Engineer: The target is the copper chaperone CopZ from Bacillota: MTKKLNVAGMSCSHCEKAVKSALNELEGVLFTEVYLNEKTVIVEYDEDTVTEKVLAEVIYDAGYEVV

The starting nanobody, numbered sequentially along its chain, is: EVQLQASGGGLVQAGGSLRLSCAASGRTDSIYAMAWFRQAPGKEREFVTAINWSEGIASYTDSVKGRFTISRDNAKNTVYLEMNSLKPEDTAVYYCATVLRSTRRNLYGEGAYDYWGQGTQVTVSS

In silico complex, binder last:
């Protein structure tokens, strides 16, 4: 399952790495990529193992907000 | 039941470019994702990039992002790796790998992939 998330507060490569690391540690997340210019995060995940709500919560806990 | 053939490696000077190909044959109708890994002499094999088959969405290890581009051709069951701005640190045997069904394991680990090619040598001189 591929999900595109709009994420506020990401401004630099440090922010990109933090978001990728947090998401990639979740069971069920297959890979993550961040596009800083579009303020978006692309997540490939197994929807039977992890939910969109959990993806958003992890991003929030890392200090950013899914809008 | 799937065979992978990697090609396109060679010797290139730093700053140069190469294009690798990996063609899948056999039971290819279930390909979920394909990836490139690389192994430098004396080191463990490491993730380079992966692409999902359905949408062509890719992820890259940090050291190659912005320099390498993975793409796929679903009709030919082939992935490509365009490698630009090559550095001596990129010297390695490059392996392609595939997984035929969706998995719950992240795609950065070797263990996520069921089938592997023989590899193609890339050498970047300084």
């Amino acid at each position: 399952m591929t999900k595109k998330l709009n994420v506020a507060g990401m401004s630099c490569s440090h922010c990109e790495k933090a978001v990728k690391s947090a998401l990639n540690e979740l069971e069920g997340v297959l890979f993550t990529e961040v596009y800083l210019n579009e303020k978006t995060v692309i997540v490939e995940y197994d929807e039977d193992t992890v939910t969109e709500k959990v993806l958003a919560e992890v991003i929030y806990d890392a200090g950013y907000e899914v809008v | 039941e799937v065979q992978l053939q990697a090609s396109g490696g060679g010797l290139v000077q730093a700053g140069g470019s190469l294009r690798l190909s990996c063609a899948a044959s056999g039971r290819t109708d279930s390909i979920y994702a394909m990836a490139w890994f690389r192994q430098a002499p004396g080191k463990e094999r490491e993730f380079v990039t992966a692409i999902n088959w359905s949408e062509g969405i890719a992820s890259y290890t940090d050291s190659v992002k912005g320099r390498f581009t993975i793409s796929r051709d679903n009709a030919k069951n082939t992935v490509y790796l365009e490698m630009n701005s090559l550095k001596p640190e990129d010297t390695a045997v490059y392996y392609c790998a595939t997984v035929l069904r969706s998995t719950r394991r992240n795609l950065y680990g070797e263990g996520a992939y069921d089938y592997w090619g023989q590899g193609t040598q890339v050498t970047v001189s300084s």

Analyst: All structures and outcomes here are model predictions, with no experimental testing behind them.

Engineer: Are the binder mutations Ala58Leu, Ser59Ala, Thr103Ser and Leu107Tyr an upgrade over the starting baseline?

Analyst: No, they're a predicted downgrade. In CDR2, Ser59 hydrogen-bonds to the target's Glu33 and Thr32 backbone, which alanine's side chain cannot do. In CDR3, Leu107 rests against target Leu30 and Phe31, where tyrosine may be too bulky. The mutant has no reliable pose, so these are only inferences.

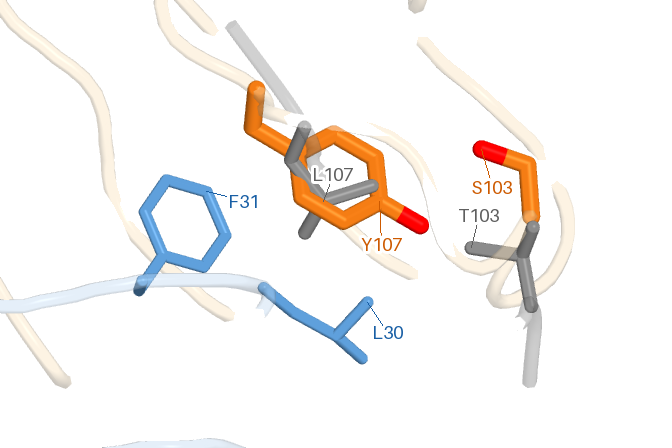
Leu107Tyr and Thr103Ser near target Leu30 and Phe31, with old side chains gray, new ones orange and target residues blue. In every panel, a dashed line is a polar contact in that particular model; only those that persist from model to model count as bonds in the text.

Engineer: Do Tyr32Asp, Asn52Thr, Arg104Tyr and Leu107Ile sacrifice binding strength?

Analyst: Yes, predicted strength is sacrificed. The binder's Tyr32, in CDR1, and Asn52 both hydrogen-bond to target Glu44, while its Arg104 lies against target Asp46. Adding an acid and removing a positive charge plausibly suits this acidic patch poorly, though the new contacts are uncertain.

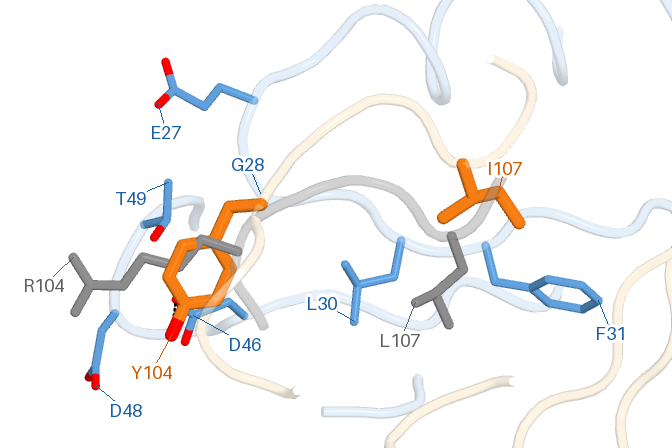
Arg104Tyr and Leu107Ile near target Leu30, Phe31, Asp46 and Asp48.

Engineer: Is the interaction likely to be reinforced by Tyr32Phe, Ile57Phe, Ala58Leu and Tyr108His?

Analyst: No, likely undermined, and the model cannot settle on a pose. Phenylalanine lacks the hydroxyl that Tyr32 can offer target Glu44. Histidine may not reproduce Tyr108's hydrogen bonds to target Asn24 and the Thr32 backbone.

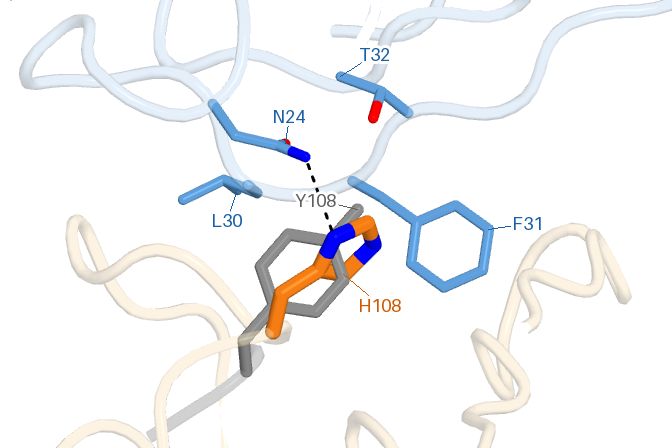
Tyr108His beside target Asn24, Leu30, Phe31 and Thr32.

Engineer: Are Asn52Leu, Glu55Asn, Ile57Tyr and Gly111Glu an upgrade?

Analyst: Yes, a predicted upgrade, and this becomes the baseline. Leu52 trades hydrogen bonds to target Thr2 and Glu44 for packing against Phe31 and Glu44, perhaps covering the aromatic ring better. Asn55 keeps the bond to target Thr2, Tyr57 retains Thr2 and Ile42 but leaves Phe31, and Glu111 makes no lasting contact.

Elsewhere, binder Arg104 gains a salt bridge to target Asp48 and Tyr60 a backbone hydrogen bond to Lys20, while Ser59's bond to Glu33 and some packing on Leu30 disappear. No single mutation can take the credit.

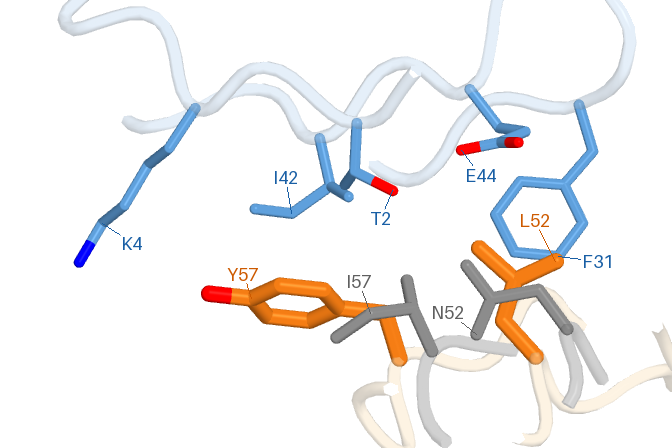
Ile57Tyr and Asn52Leu near target Thr2, Phe31, Ile42 and Glu44.

Engineer: Do Tyr57Glu, Ala58Trp and Tyr108Thr sacrifice strength?

Analyst: Yes, strength is expected to fall. The rings that meet target Thr2 and Ile42 at position 57, and Asn24 and Phe31 at 108, are gone. Tryptophan also adds bulk where Ala58 only grazes the target. Without a dependable pose, I can't separate these effects.

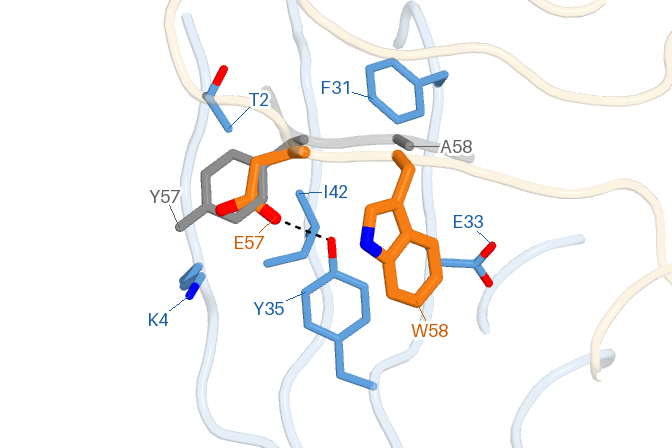
Tyr57Glu and Ala58Trp near target Thr2, Phe31, Tyr35 and Ile42.

Engineer: Are Leu52Ile, Ser102Phe, Arg104Phe and Arg105Tyr likely to reinforce the interaction?

Analyst: No, they likely undermine it. Ile52 keeps leucine's partners, but binder Ala50 loses target Phe31, and none of the new rings finds a firm contact. Phe104 forfeits the salt bridges to target Asp46 and Asp48, possibly with too little in return.

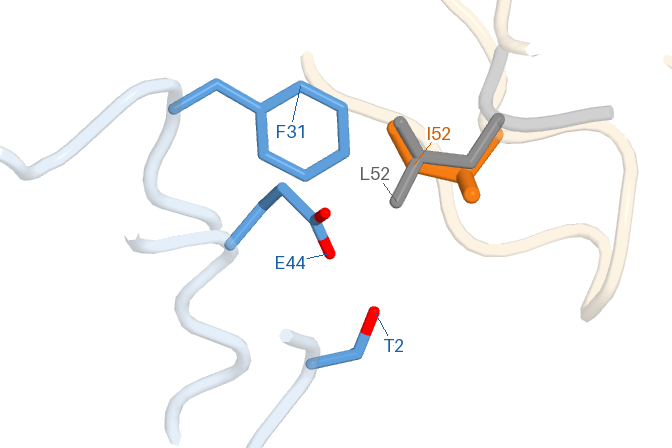
Leu52Ile beside target Thr2, Phe31 and Glu44.

Engineer: Are Tyr32Gln, Leu52Tyr, Tyr57Phe and Arg105Tyr an upgrade?

Analyst: No, they're a large predicted downgrade, with no trustworthy pose. Glutamine may not reach target Glu44 as Tyr32 does, and tyrosine may crowd the space Leu52 fills beside target Phe31.

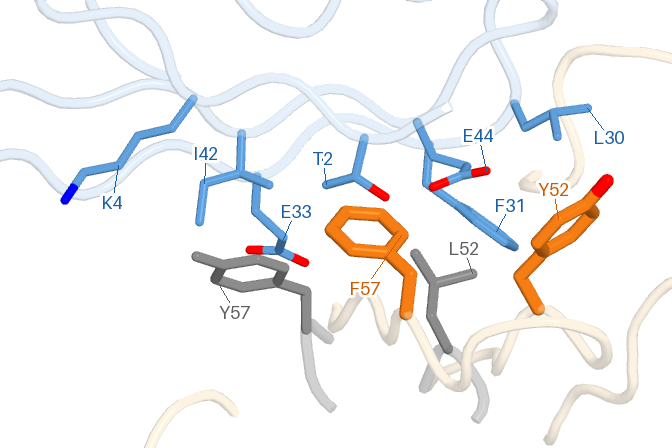
Tyr57Phe and Leu52Tyr near target Thr2, Phe31, Ile42 and Glu44.

Engineer: Do Asn55Gln and Tyr108Thr sacrifice strength?

Analyst: No, predicted strength is roughly preserved, and the baseline stays. Gln55 still hydrogen-bonds to target Thr2. Thr108 loses tyrosine's contacts, and Ala50 and Leu52 shed some packing. However, binder Tyr57 picks up target Phe31, and Asn106 bonds to Asn24 and the Val29 backbone, which may compensate.

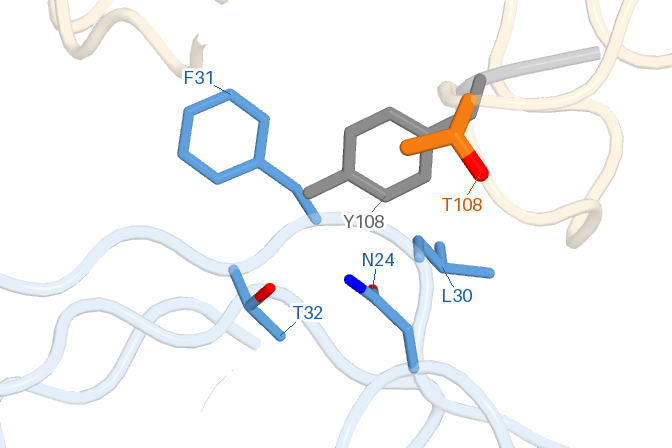
Tyr108Thr beside target Asn24, Phe31 and Thr32.

Engineer: Are Tyr32Lys, Ala50Tyr, Ala58Leu and Asn106Asp likely to reinforce the interaction?

Analyst: No, likely undermined, and severely. Ala50 already touches target Phe31, so tyrosine may not fit there. Asp106 would put a charge near the target's nonpolar Val29 and Leu30. Both ideas are tentative because no convincing pose emerges.

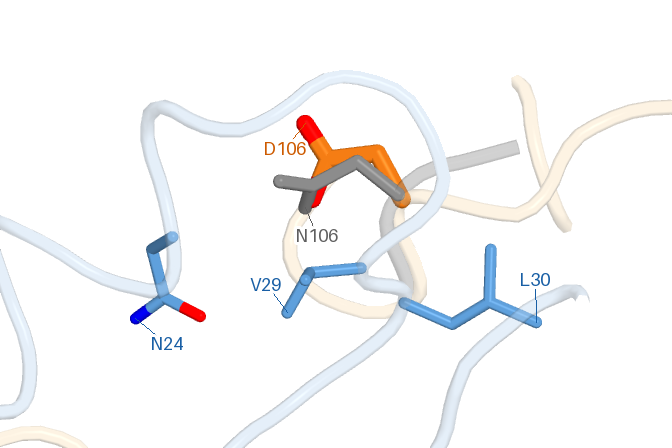
Asn106Asp, overlaid on the baseline pose, near target Asn24, Val29 and Leu30.

Engineer: Are Tyr32Leu, Tyr57Leu, Arg105Tyr and Tyr108Leu an upgrade?

Analyst: No, the model calls them a downgrade and leaves the pose unresolved. Leucine is hydrophobic but cannot supply the side-chain hydrogen bonds that Tyr32 offers target Glu44 and Tyr108 offers the Thr32 backbone.

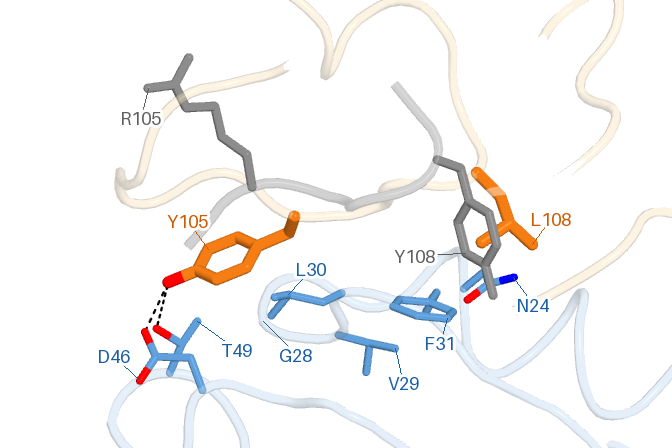
Arg105Tyr and Tyr108Leu near target Asn24, Leu30, Phe31 and Asp46.

Engineer: Do Leu52Phe, Ser59Arg, Arg104Lys and Asn106Met sacrifice strength?

Analyst: Yes, a great deal of predicted strength. Little Ser59 sits against target Phe31 and bonds to the Thr32 backbone, and Leu52 also meets Phe31. Enlarging both may overfill that area, but there is no reliable pose to check.

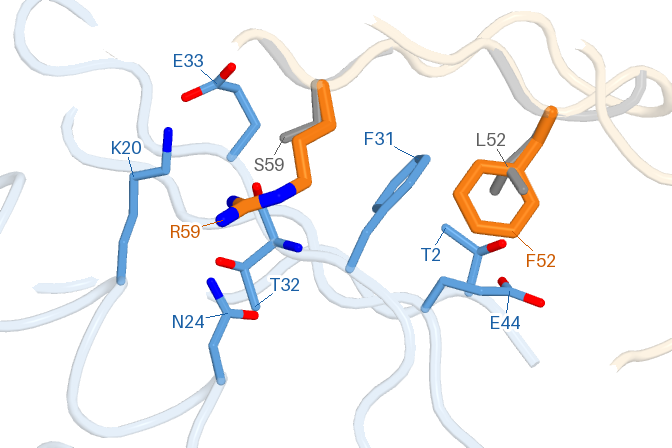
Ser59Arg and Leu52Phe, overlaid on the baseline pose, near target Phe31, Thr32, Glu33 and Glu44.

Engineer: Are Ala50Val and Arg104Lys likely to reinforce the interaction?

Analyst: Yes, likely reinforced, so both carry forward. Val50 keeps alanine's contact with target Phe31, and Lys104 keeps arginine's salt bridges to target Asp46 and Asp48. The chemistry is conserved, and these unchanged partners don't explain the gain.

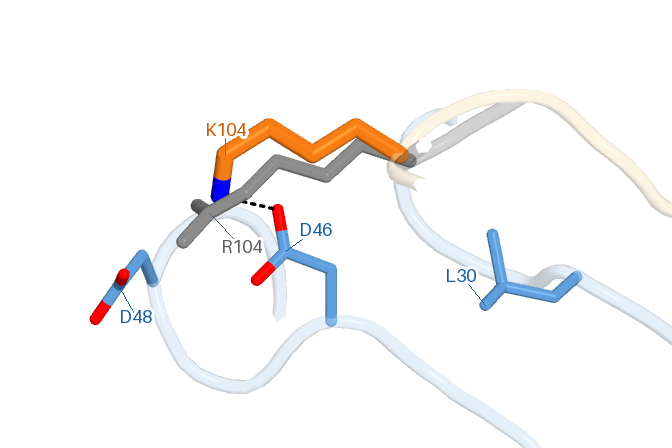
Arg104Lys near target Leu30, Asp46 and Asp48.

Engineer: Are Val50Ala, Ser102Met and Thr103Pro an upgrade?

Analyst: Yes, a predicted upgrade and the new baseline. The restored Ala50 still meets target Phe31. Met102 reaches target Leu30 and Asp46, where serine had no stable contact, and Pro103 settles against Leu30, which threonine only brushed. Binder Lys104 loses its salt bridges, so the added nonpolar packing seems to outweigh them.

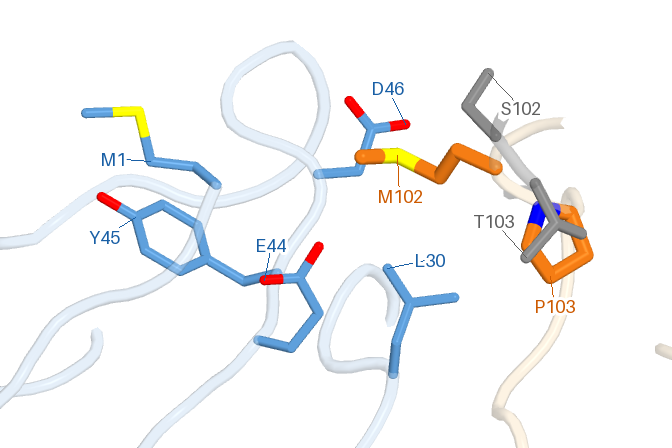
Ser102Met and Thr103Pro near target Leu30, Glu44, Tyr45 and Asp46.

Engineer: Do Asn55Asp, Tyr57Phe and Met102Phe sacrifice strength?

Analyst: Yes, predicted strength drops sharply. Phe102 keeps methionine's partners, and Phe57 leaves target Thr2 but adds Phe31, Glu33 and Glu44. Meanwhile, Asp55 loses the hydrogen bond to Thr2. The binder's Asp62, Leu107 and Tyr108 also lose links to target Lys20, Leu30 and Asn24, respectively. The extra packing may come at the cost of fit elsewhere.

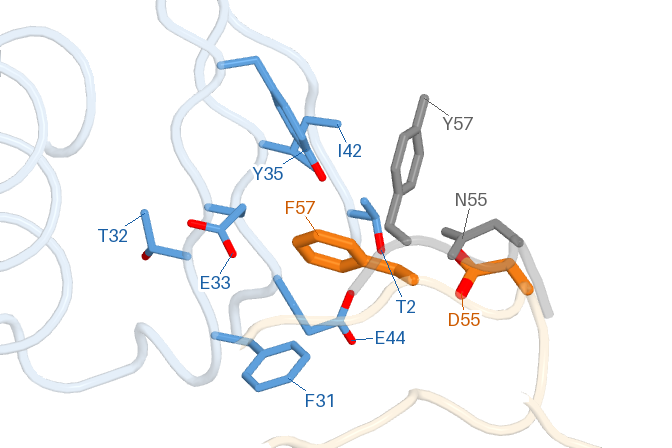
Tyr57Phe and Asn55Asp near target Thr2, Phe31, Glu33, Ile42 and Glu44.

Engineer: Are Asp29Glu, Tyr57Glu, Arg105Ser and Leu107Met likely to reinforce the interaction?

Analyst: Yes, likely reinforced, and all carry forward. Glu57 keeps target Ile42 but drops Thr2. Met107 preserves leucine's packing on target Leu30 and Phe31 and its backbone bond to Leu30. Binder positions 29 and 105 still make little or no contact, so the source of the gain is unclear. Tyr57Glu also appears in an earlier, lower-ranked mutant, a reminder that a group's result doesn't judge each member.

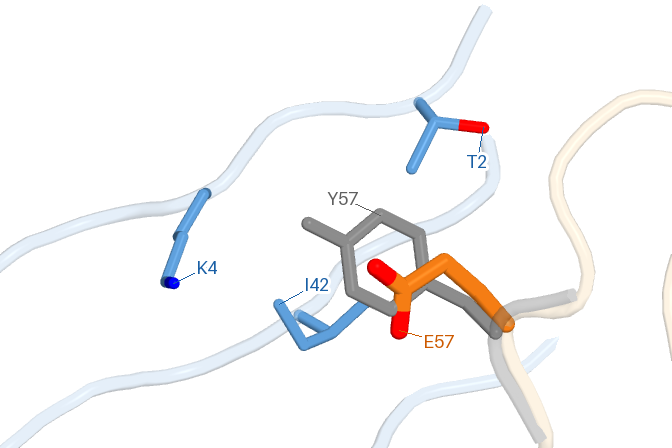
Tyr57Glu near target Thr2, Lys4 and Ile42.

Engineer: Are Ala58Thr, Ser105Asp and Asn106Gly an upgrade?

Analyst: No, they're a steep predicted downgrade, without a credible pose. Glycine removes the side chain that Asn106 lays against target Leu30 and may loosen CDR3. Asp105 brings charge near that same leucine, and Thr58 adds bulk beside target Phe31. Any could contribute.

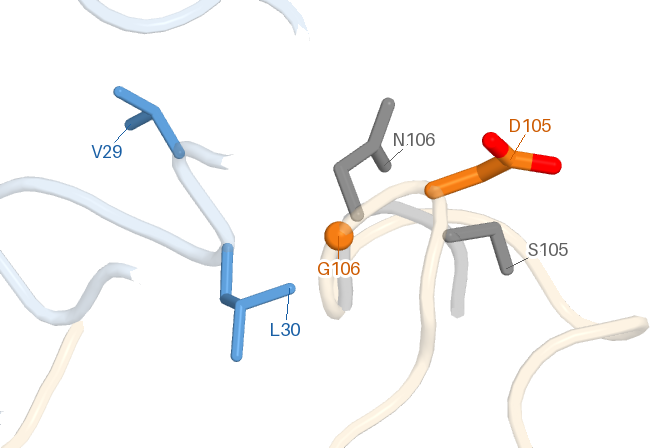
Asn106Gly and Ser105Asp, overlaid on the baseline pose, near target Val29 and Leu30.

Engineer: Which design is best overall?

Analyst: The baseline that adds Asp29Glu, Tyr57Glu, Arg105Ser and Leu107Met. It is predicted to bind far better than the start, with a confidently modelled interface: EVQLQASGGGLVQAGGSLRLSCAASGRTESIYAMAWFRQAPGKEREFVTAILWSNGEASYTDSVKGRFTISRDNAKNTVYLEMNSLKPEDTAVYYCATVLRMPKSNMYGEEAYDYWGQGTQVTVSS

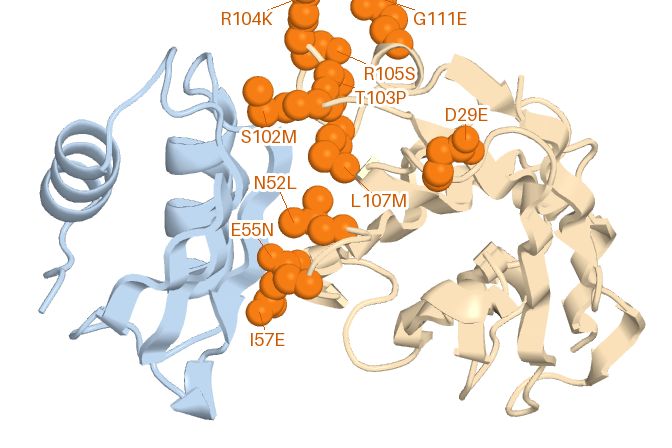
The whole final complex, with CopZ pale blue, the binder pale orange and side chains that differ from the start as orange spheres.

Engineer: What does this target want from a binder?

Analyst: The predictions favor nonpolar cover for target Leu30 and Phe31. The binder's Met102, Pro103, Asn106 and Met107 surround Leu30, while Ala50, Leu52, Ser59, Met107 and Tyr108 meet Phe31. They favor small residues at 50 and 59, and medium aliphatic or methionine side chains at 52, 102 and 107.

Around that core, they favor hydrogen-bonding partners: binder Tyr32 for target Glu44, an amide at 55 for Thr2, and Tyr108 for Asn24 and the Thr32 backbone, though that tyrosine can be replaced in one setting. In the unmutated framework, Asp62 pairs with target Lys20, and Lys65 with Glu16 and Glu33. Binder position 57 contacts target Ile42 without needing a ring, and the salt bridges from 104 appear dispensable.

The predictions argue against replacing binder Tyr32, enlarging Ala58, or putting aromatic rings at 50, 52, 102 or 105. Those changes all occur in groups, so treat them as cautions rather than isolated causes.